# Side-chain substitutions in a minibinder against a GNAT acetyltransferase

Our starting design was a 73-residue helical minibinder, modelled against a GNAT-family acetyltransferase from Bacillota. Every structure and binding effect here was computed, not measured.

Target: MRYKPKDHILKNGAVCRLRSPLPADAAAILHLMKVTSGETDFMARYSDEITMPPQREEKFLETTLNSPTDLMICAVVDGTIVANAGLSPIAQRERYRHRAAFGISIRKEYWGLGIGSLLLSAIITCAREMDLEMIELEVVCENERAIALYKKYGFRIYGSRPHSFKYRDGSYADEYLMLLTL

Starting design: MDIEALPLDEQARELARRLMLGIPPDAAMHRAWSALEAAFAAGELSPEGQENFKDGQRAYFRSHFGQLPRRLD

The predicted pose of the binder on its target:
Amino acid sequence: MRYKPKDHILKNGAVCRLRSPLPADAAAILHLMKVTSGETDFMARYSDEITMPPQREEKFLETTLNSPTDLMICAVVDGTIVANAGLSPIAQRERYRHRAAFGISIRKEYWGLGIGSLLLSAIITCAREMDLEMIELEVVCENERAIALYKKYGFRIYGSRPHSFKYRDGSYADEYLMLLTL
Amino acid sequence: MDIEALPLDEQARELARRLMLGIPPDAAMHRAWSALEAAFAAGELSPEGQENFKDGQRAYFRSHFGQLPRRLD
């Protein structure tokens, strides 16, 4: 799916463009994945696990744009992709088609500017237009900033997944399971 | 295991398994992925092979946001 480009003014006065990533953005999207995976302990992969070649990502982004069900929206500031958000079906089964999963990643340098709210608001609007009834997500329990954002938009915690991540040092992180009814 | 040595429907299952587990792709996995994309577009996968291919693509989509979905089926 393709999100029609829309400009917003951030808290610092910069222009933020929301749009779907294009095939030409493949290297920038892979770079965002590596950076955001290295900036926090809240992502499932370490940065060194992100080894996808740009040509593979280019084709995947093209397929996503042509998908009737999968949506990515990235945020562009000063010509740089600084965040990406996605909405995808839980499964392709008829009993699941009312449900979708949400994910988001934002470069830490760009936190606190309202980008998370812009991306989540745009995704919720698109989810309603797609006749989805709920949006689901998982979030590391220590990710207080993300949890606060999700609660602000009406997401509720309905469960947890203990020991969801195991880090290289042998420690664990739990995840919350959160749900927004549309 | 050599994913390219498998029949196409079995390659779809193995690709999906690796993507769901977050296994970094090697050159053989990338070639198999390209062949499966072509077979899916041409309608050459079985119904099960099509479902397995879609499951793998969904897992890769979600990996962009630091998530690897677990299925309970």

The binder's third helix lay across the target's helices and strands, presenting Tyr60, Phe61, His64 and Phe65 to a largely nonpolar surface around target Phe60, Met72 and Gly86. From the second helix, His30, Trp33, Ser34 and Glu37 converged on target Arg56. A loop after the third helix ran past target Ala44.

## His30→Lys and Leu68→Tyr

His30→Lys with Leu68→Tyr left the binder's predicted hold on the target looser than the starting design's. On the second helix, His30 had rested against target Pro53 and Arg56; lysine kept only Pro53, perhaps because its positive charge sat poorly beside arginine. In the loop, Leu68 had leaned on target Ala44, whereas tyrosine only grazed Ala44 and Glu138. Either change could have been responsible.

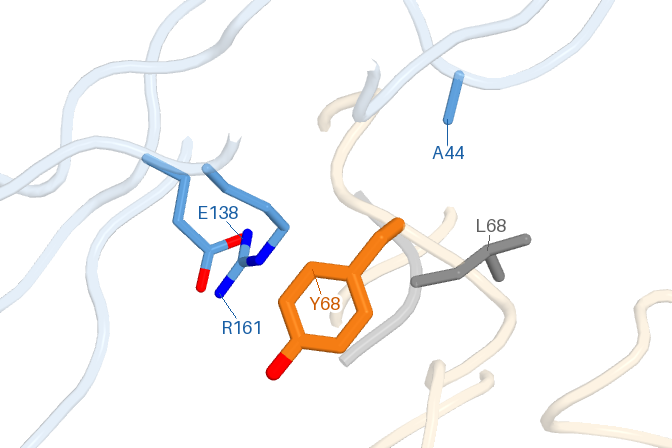
Leu68→Tyr near target Ala44, Glu138 and Arg161, with the old side chain gray, the new one orange and target residues blue. In every panel, a dashed line is a polar contact in that particular model; the text follows the consensus of the predictions, so the two can differ.

## Trp33→Phe

Honestly, the Trp33→Phe variant looked like a step backward in predicted binding. Tryptophan had spanned target Met52 and Arg56 from the second helix, and the smaller ring reached only Arg56. Binder Pro25 also lost Met52, and Glu37 its salt bridge to target Lys59, though new contacts formed with target Glu49 and Thr51. The broader ring probably helped seat this side of the binder.

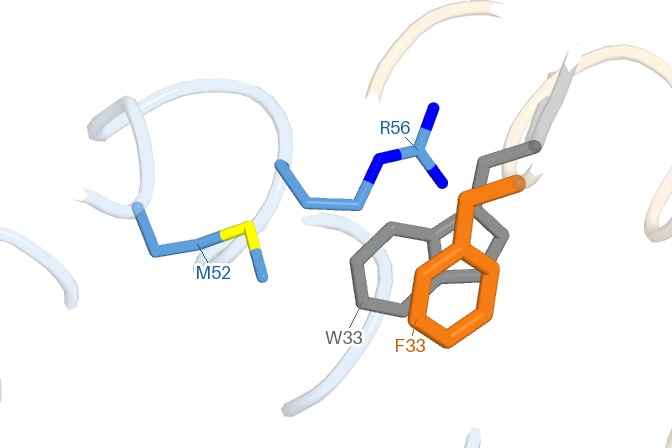
Trp33→Phe with target Met52 and Arg56.

## Ser34→Ala and Phe61→Pro

Checked in silico, Ser34→Ala with Phe61→Pro looked like a major downgrade, and no reliable bound arrangement emerged. Ser34 had hydrogen-bonded to target Arg56, which alanine's side chain cannot do. Phe61 had nestled among target Phe60, Leu71, Met72 and Leu87. Proline removes that ring and tends to disrupt helices, making it the likelier culprit, although the two were not separated.

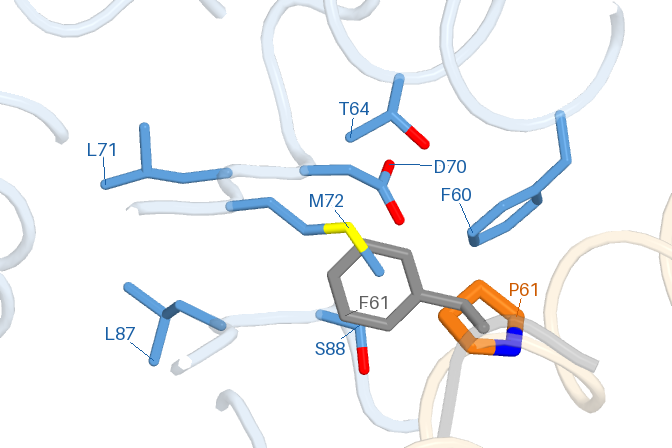
Phe61→Pro with target Phe60, Thr64, Asp70, Leu71, Met72, Leu87 and Ser88.

## Phe61→Tyr and Phe65→Ala

Once Phe61→Tyr and Phe65→Ala were made, the binder was predicted to grip far more loosely than the best design so far. Again, its position on the target was uncertain. Phe65 had covered target Met72 and the strand surface at Gly86 and Gly103, where glycines leave room for a ring. Alanine presumably left that space empty, while tyrosine brought a hydroxyl into the neighbouring, mostly nonpolar site.

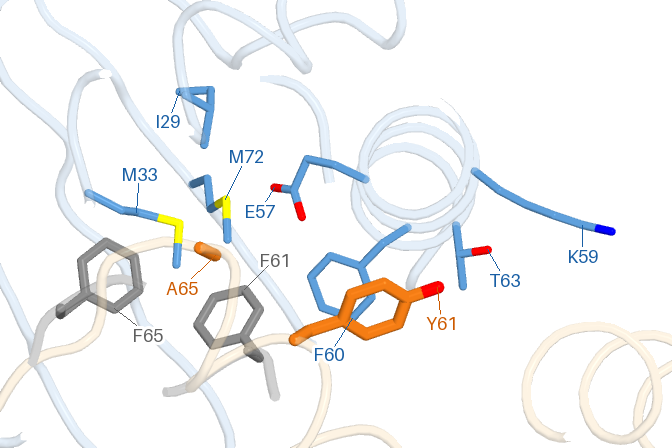
Phe61→Tyr and Phe65→Ala, laid onto the earlier design's pose, with target Ile29, Met33, Glu57, Phe60 and Met72.

## Pro25→Leu

With Pro25→Leu, the binder appeared in the model to bind about as tightly as before. Leucine took over this loop position's contact with target Met52, while binder Trp33 lost its own. One nonpolar side chain apparently served about as well as the other, and the starting design remained the best so far.

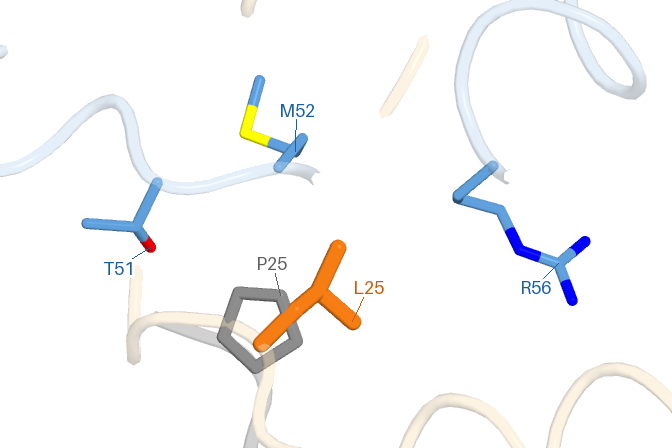
Pro25→Leu with target Thr51, Met52 and Arg56.

## Phe61→Ile and Arg62→Leu

Phe61→Ile with Arg62→Leu loosened the predicted hold relative to the best design so far. Isoleucine still met target Phe60 and Met72 but lost Thr64, Leu71, Gly86 and Leu87, suggesting that it underfilled the site. Leu62 touched target Ala101, giving up arginine's hydrogen bonds to target Ser88 and the backbone of Pro89 and Ile90. A new salt bridge from binder Asp55 to target Arg93 evidently did not compensate.

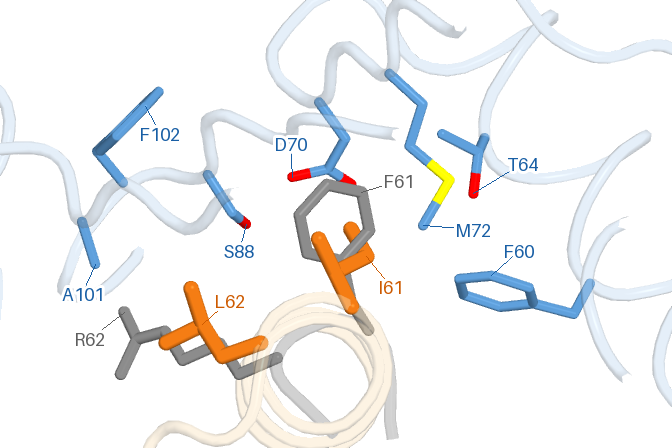
Phe61→Ile and Arg62→Leu with target Phe60, Met72, Ser88, Ala101 and Phe102.

## Pro25→Leu and Gln67→Leu

The variant combining Pro25→Leu and Gln67→Leu looked like a large improvement in predicted binding, and became the best design so far. Because Pro25→Leu alone had changed little, the gain pointed to Gln67→Leu, by itself or in combination.

Direct contacts hardly explained it. Leu25 only brushed target Met52, and Leu67, like the glutamine, only skimmed target Ala44, Phe102, Gly103 and Glu138, now with Arg45 too. The larger changes lay nearby. Binder Arg62 exchanged its hydrogen bonds for a salt bridge to target Glu138, binder Arg70 paired with target Glu136, and binder Leu72 reached target Ile90. Leucine may have settled the tail so that opposite charges could meet.

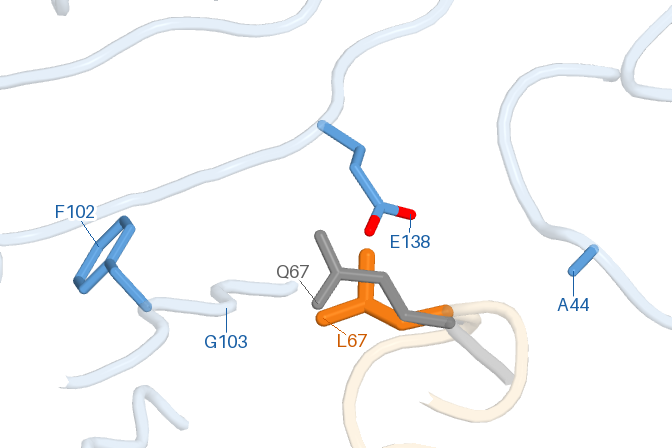
Gln67→Leu with target Ala44, Phe102, Gly103 and Glu138.

## Trp33→Phe and Phe61→Arg

Checked computationally against this new best design, Trp33→Phe with Phe61→Arg looked like a severe downgrade. Phe33 again failed to reach target Met52. Arg61 gained a salt bridge to target Asp70 and a hydrogen bond to Thr64, but abandoned Leu71, Met72 and the strand from Gly86 to Ser88. Those polar bonds probably could not repay the lost burial, though Trp33→Phe had already been unfavorable alone.

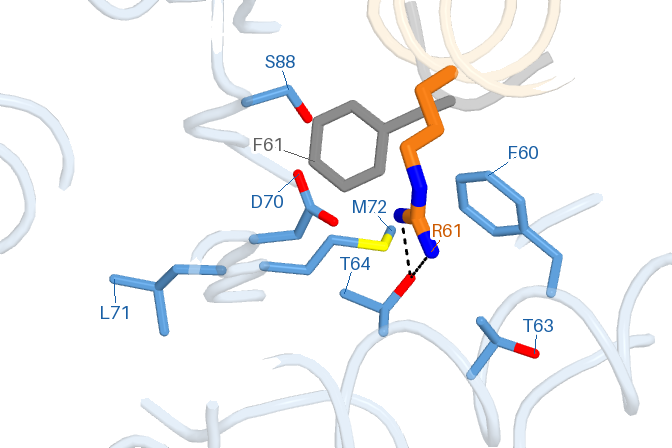
Phe61→Arg with target Phe60, Thr64, Asp70, Leu71, Met72 and Ser88.

## His64→Ile

After His64→Ile, the binder was expected to grip far more loosely than the best design so far. Isoleucine preserved the third helix's contacts with target Met33, Phe60 and Met72, and its backbone hydrogen-bonded to target Arg45. But histidine's hydrogen bond to target Glu57 was gone. The position seemed to need a side chain that could both fit against nonpolar neighbours and satisfy a carboxylate.

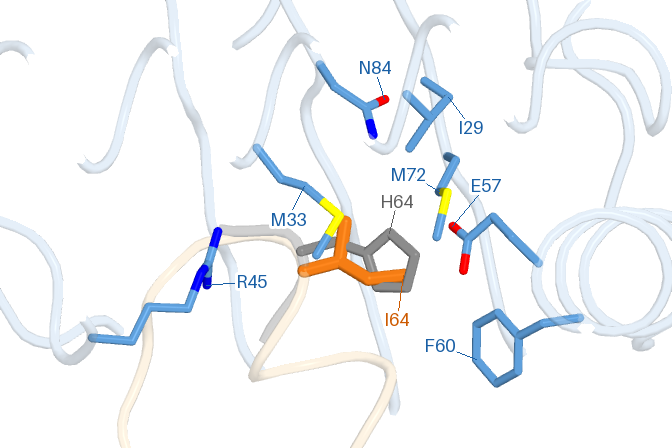
His64→Ile with target Met33, Arg45, Glu57, Phe60 and Met72.

## Phe61→Tyr and Ser63→His

With Phe61→Tyr and Ser63→His, the modelled binder appeared to bind much less tightly. Tyr61 hydrogen-bonded to the backbone of target Leu71 and Leu87, but lost phenylalanine's close fit against Thr64, Leu71 and Gly86. His63 kept serine's backbone hydrogen bond to target Arg45. The hydroxyl may have displaced the ring from a snug site, though a cost from the bulkier histidine could not be excluded.

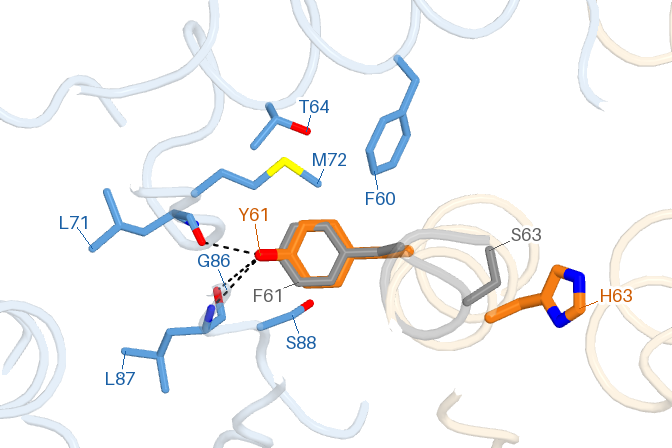
Phe61→Tyr and Ser63→His with target Phe60, Thr64, Leu71, Met72, Gly86 and Leu87.

## Phe65→Leu and Leu68→Met

Phe65→Leu with Leu68→Met left the predicted hold far looser than that of the best design so far. Leu65 retained target Gly86 and Gly103 but lost Met72, Asn84, Ala85 and Ile104, plausibly because a branched chain covers a strand surface less well than a flat ring. Met68 left target Ala44 and Phe165 for Arg161, so both positions had surrendered nonpolar contacts.

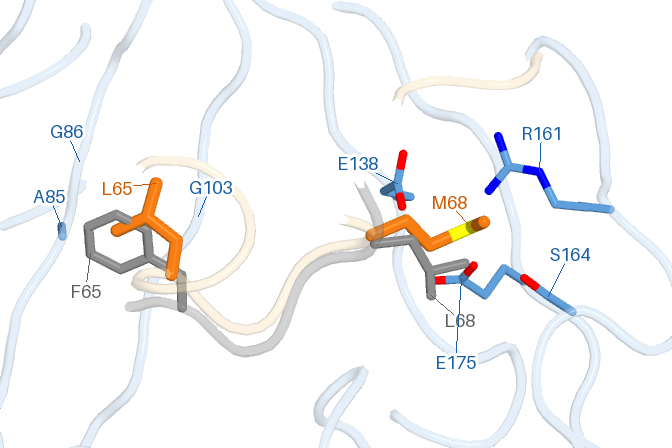
Phe65→Leu and Leu68→Met with target Ala85, Gly86, Gly103 and Arg161.

## Ser34→Asp

The Ser34→Asp variant looked like an improvement in the calculations. Serine had offered a hydrogen bond to target Arg56; aspartate formed salt bridges with both Arg56 and Lys59. A negative charge on the second helix apparently suited this basic patch, despite small contact losses elsewhere. Binder Leu19 also gained a backbone hydrogen bond to target Arg45. Asp34 joined Leu25 and Leu67 in the best design so far.

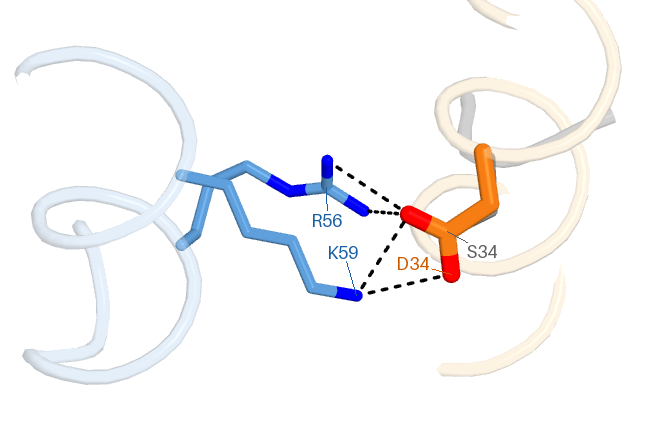
Ser34→Asp with target Arg56 and Lys59.

## Pro24→Thr and Glu51→Pro

In silico, Pro24→Thr with Glu51→Pro looked like a steep downgrade. Loop residue Pro24 had rested on target Thr51, which threonine scarcely reached. Binder Glu51 had formed a salt bridge with target Arg93, whereas proline made no lasting contact and might also have disturbed the third helix. The blame could not be divided between them.

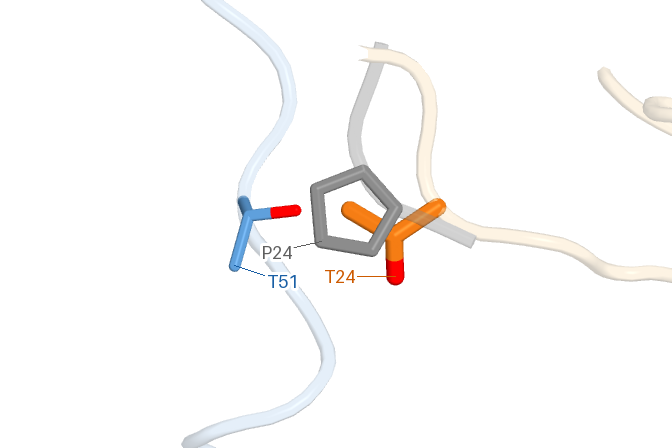
Pro24→Thr with target Thr51.

## Pro24→Ser and Leu68→Lys

Once Pro24→Ser and Leu68→Lys were made, the binder was predicted to grip about as tightly as the best design so far. Ser24 replaced proline's nonpolar contact with a hydrogen bond to target Thr51. Lys68 lost target Ala44, but stayed against Phe165 and hydrogen-bonded to the backbone of Ser164. These may have been even trades, or opposing effects that cancelled. Neither was carried forward.

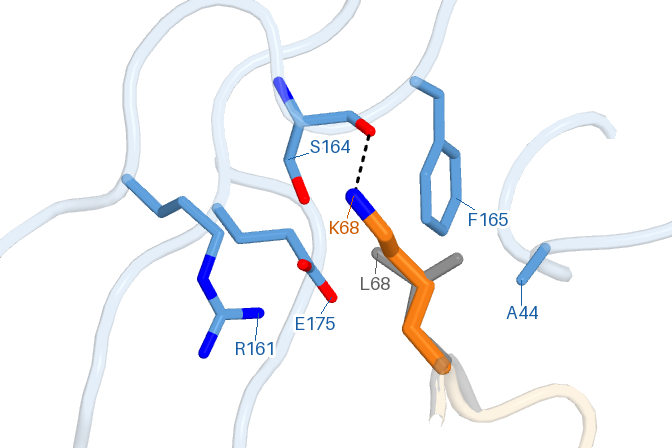
Leu68→Lys with target Ala44, Arg161, Ser164, Phe165 and Glu175.

## Pro24→Asn

With Pro24→Asn, the binder appeared by prediction to bind less tightly, so proline stayed. Asparagine kept the contact with target Thr51 and added a hydrogen bond to it, so the contacts did not explain the decline. Proline's stiffening of the loop might have mattered, although the serine variant, with its accompanying substitution, had managed without it.

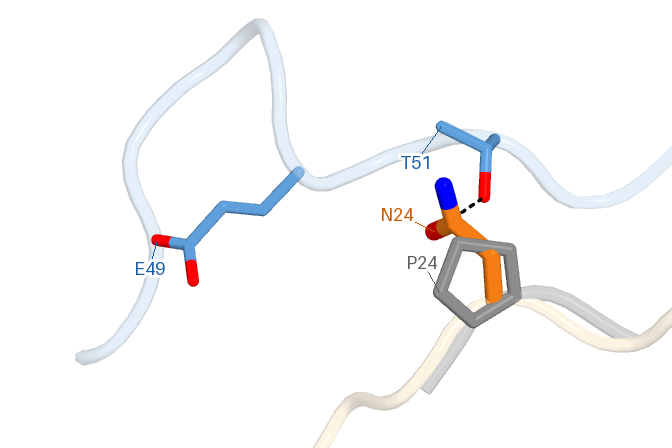
Pro24→Asn with target Glu49 and Thr51.

## Pro25→Leu, Ser34→Asp and Gln67→Leu together

The best design overall carried these three substitutions. It was predicted to bind far better than the starting design, with a confidently modelled interface.

Final design: MDIEALPLDEQARELARRLMLGIPLDAAMHRAWDALEAAFAAGELSPEGQENFKDGQRAYFRSHFGLLPRRLD

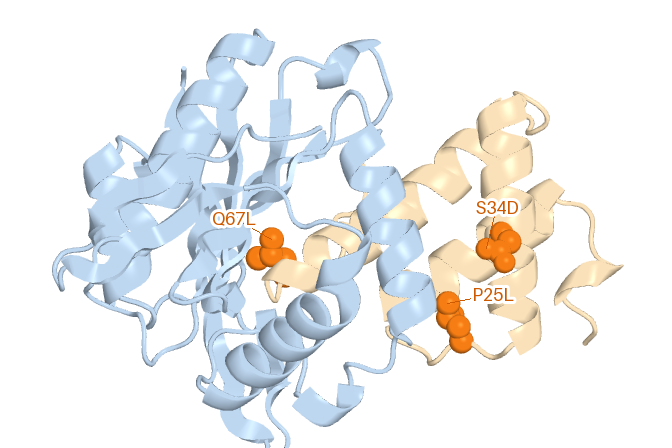
The final complex, with the target pale blue, the binder pale orange and side chains that differ from the start as orange spheres.

## What this target wants from a binder

The predictions favored an aromatic core on the binder's third helix: Phe61 against target Phe60, Leu71 and Met72, and Phe65 over target Gly86 and Gly103. Every variant replacing either fared worse, although each also carried a second substitution. Beside them, His64 combined nonpolar contact with a hydrogen bond to target Glu57, which Tyr60 also engaged.

On the second helix, the predictions favored a broad ring at 33, spanning target Met52 and Arg56, and an acid at 34, facing Arg56 and Lys59. In the tail, they favored Leu67, which came with salt bridges from binder Arg62 and Arg70 to target Glu138 and Glu136. Position 25 accepted proline or leucine, while nothing tried improved on Pro24 or Leu68.

They argued against shrinking the aromatic side chains, adding polarity at 61, making 64 purely nonpolar, or putting proline into the third helix. An extra hydrogen bond or salt bridge was no guarantee of better predicted binding, especially where it came at the expense of a close nonpolar fit.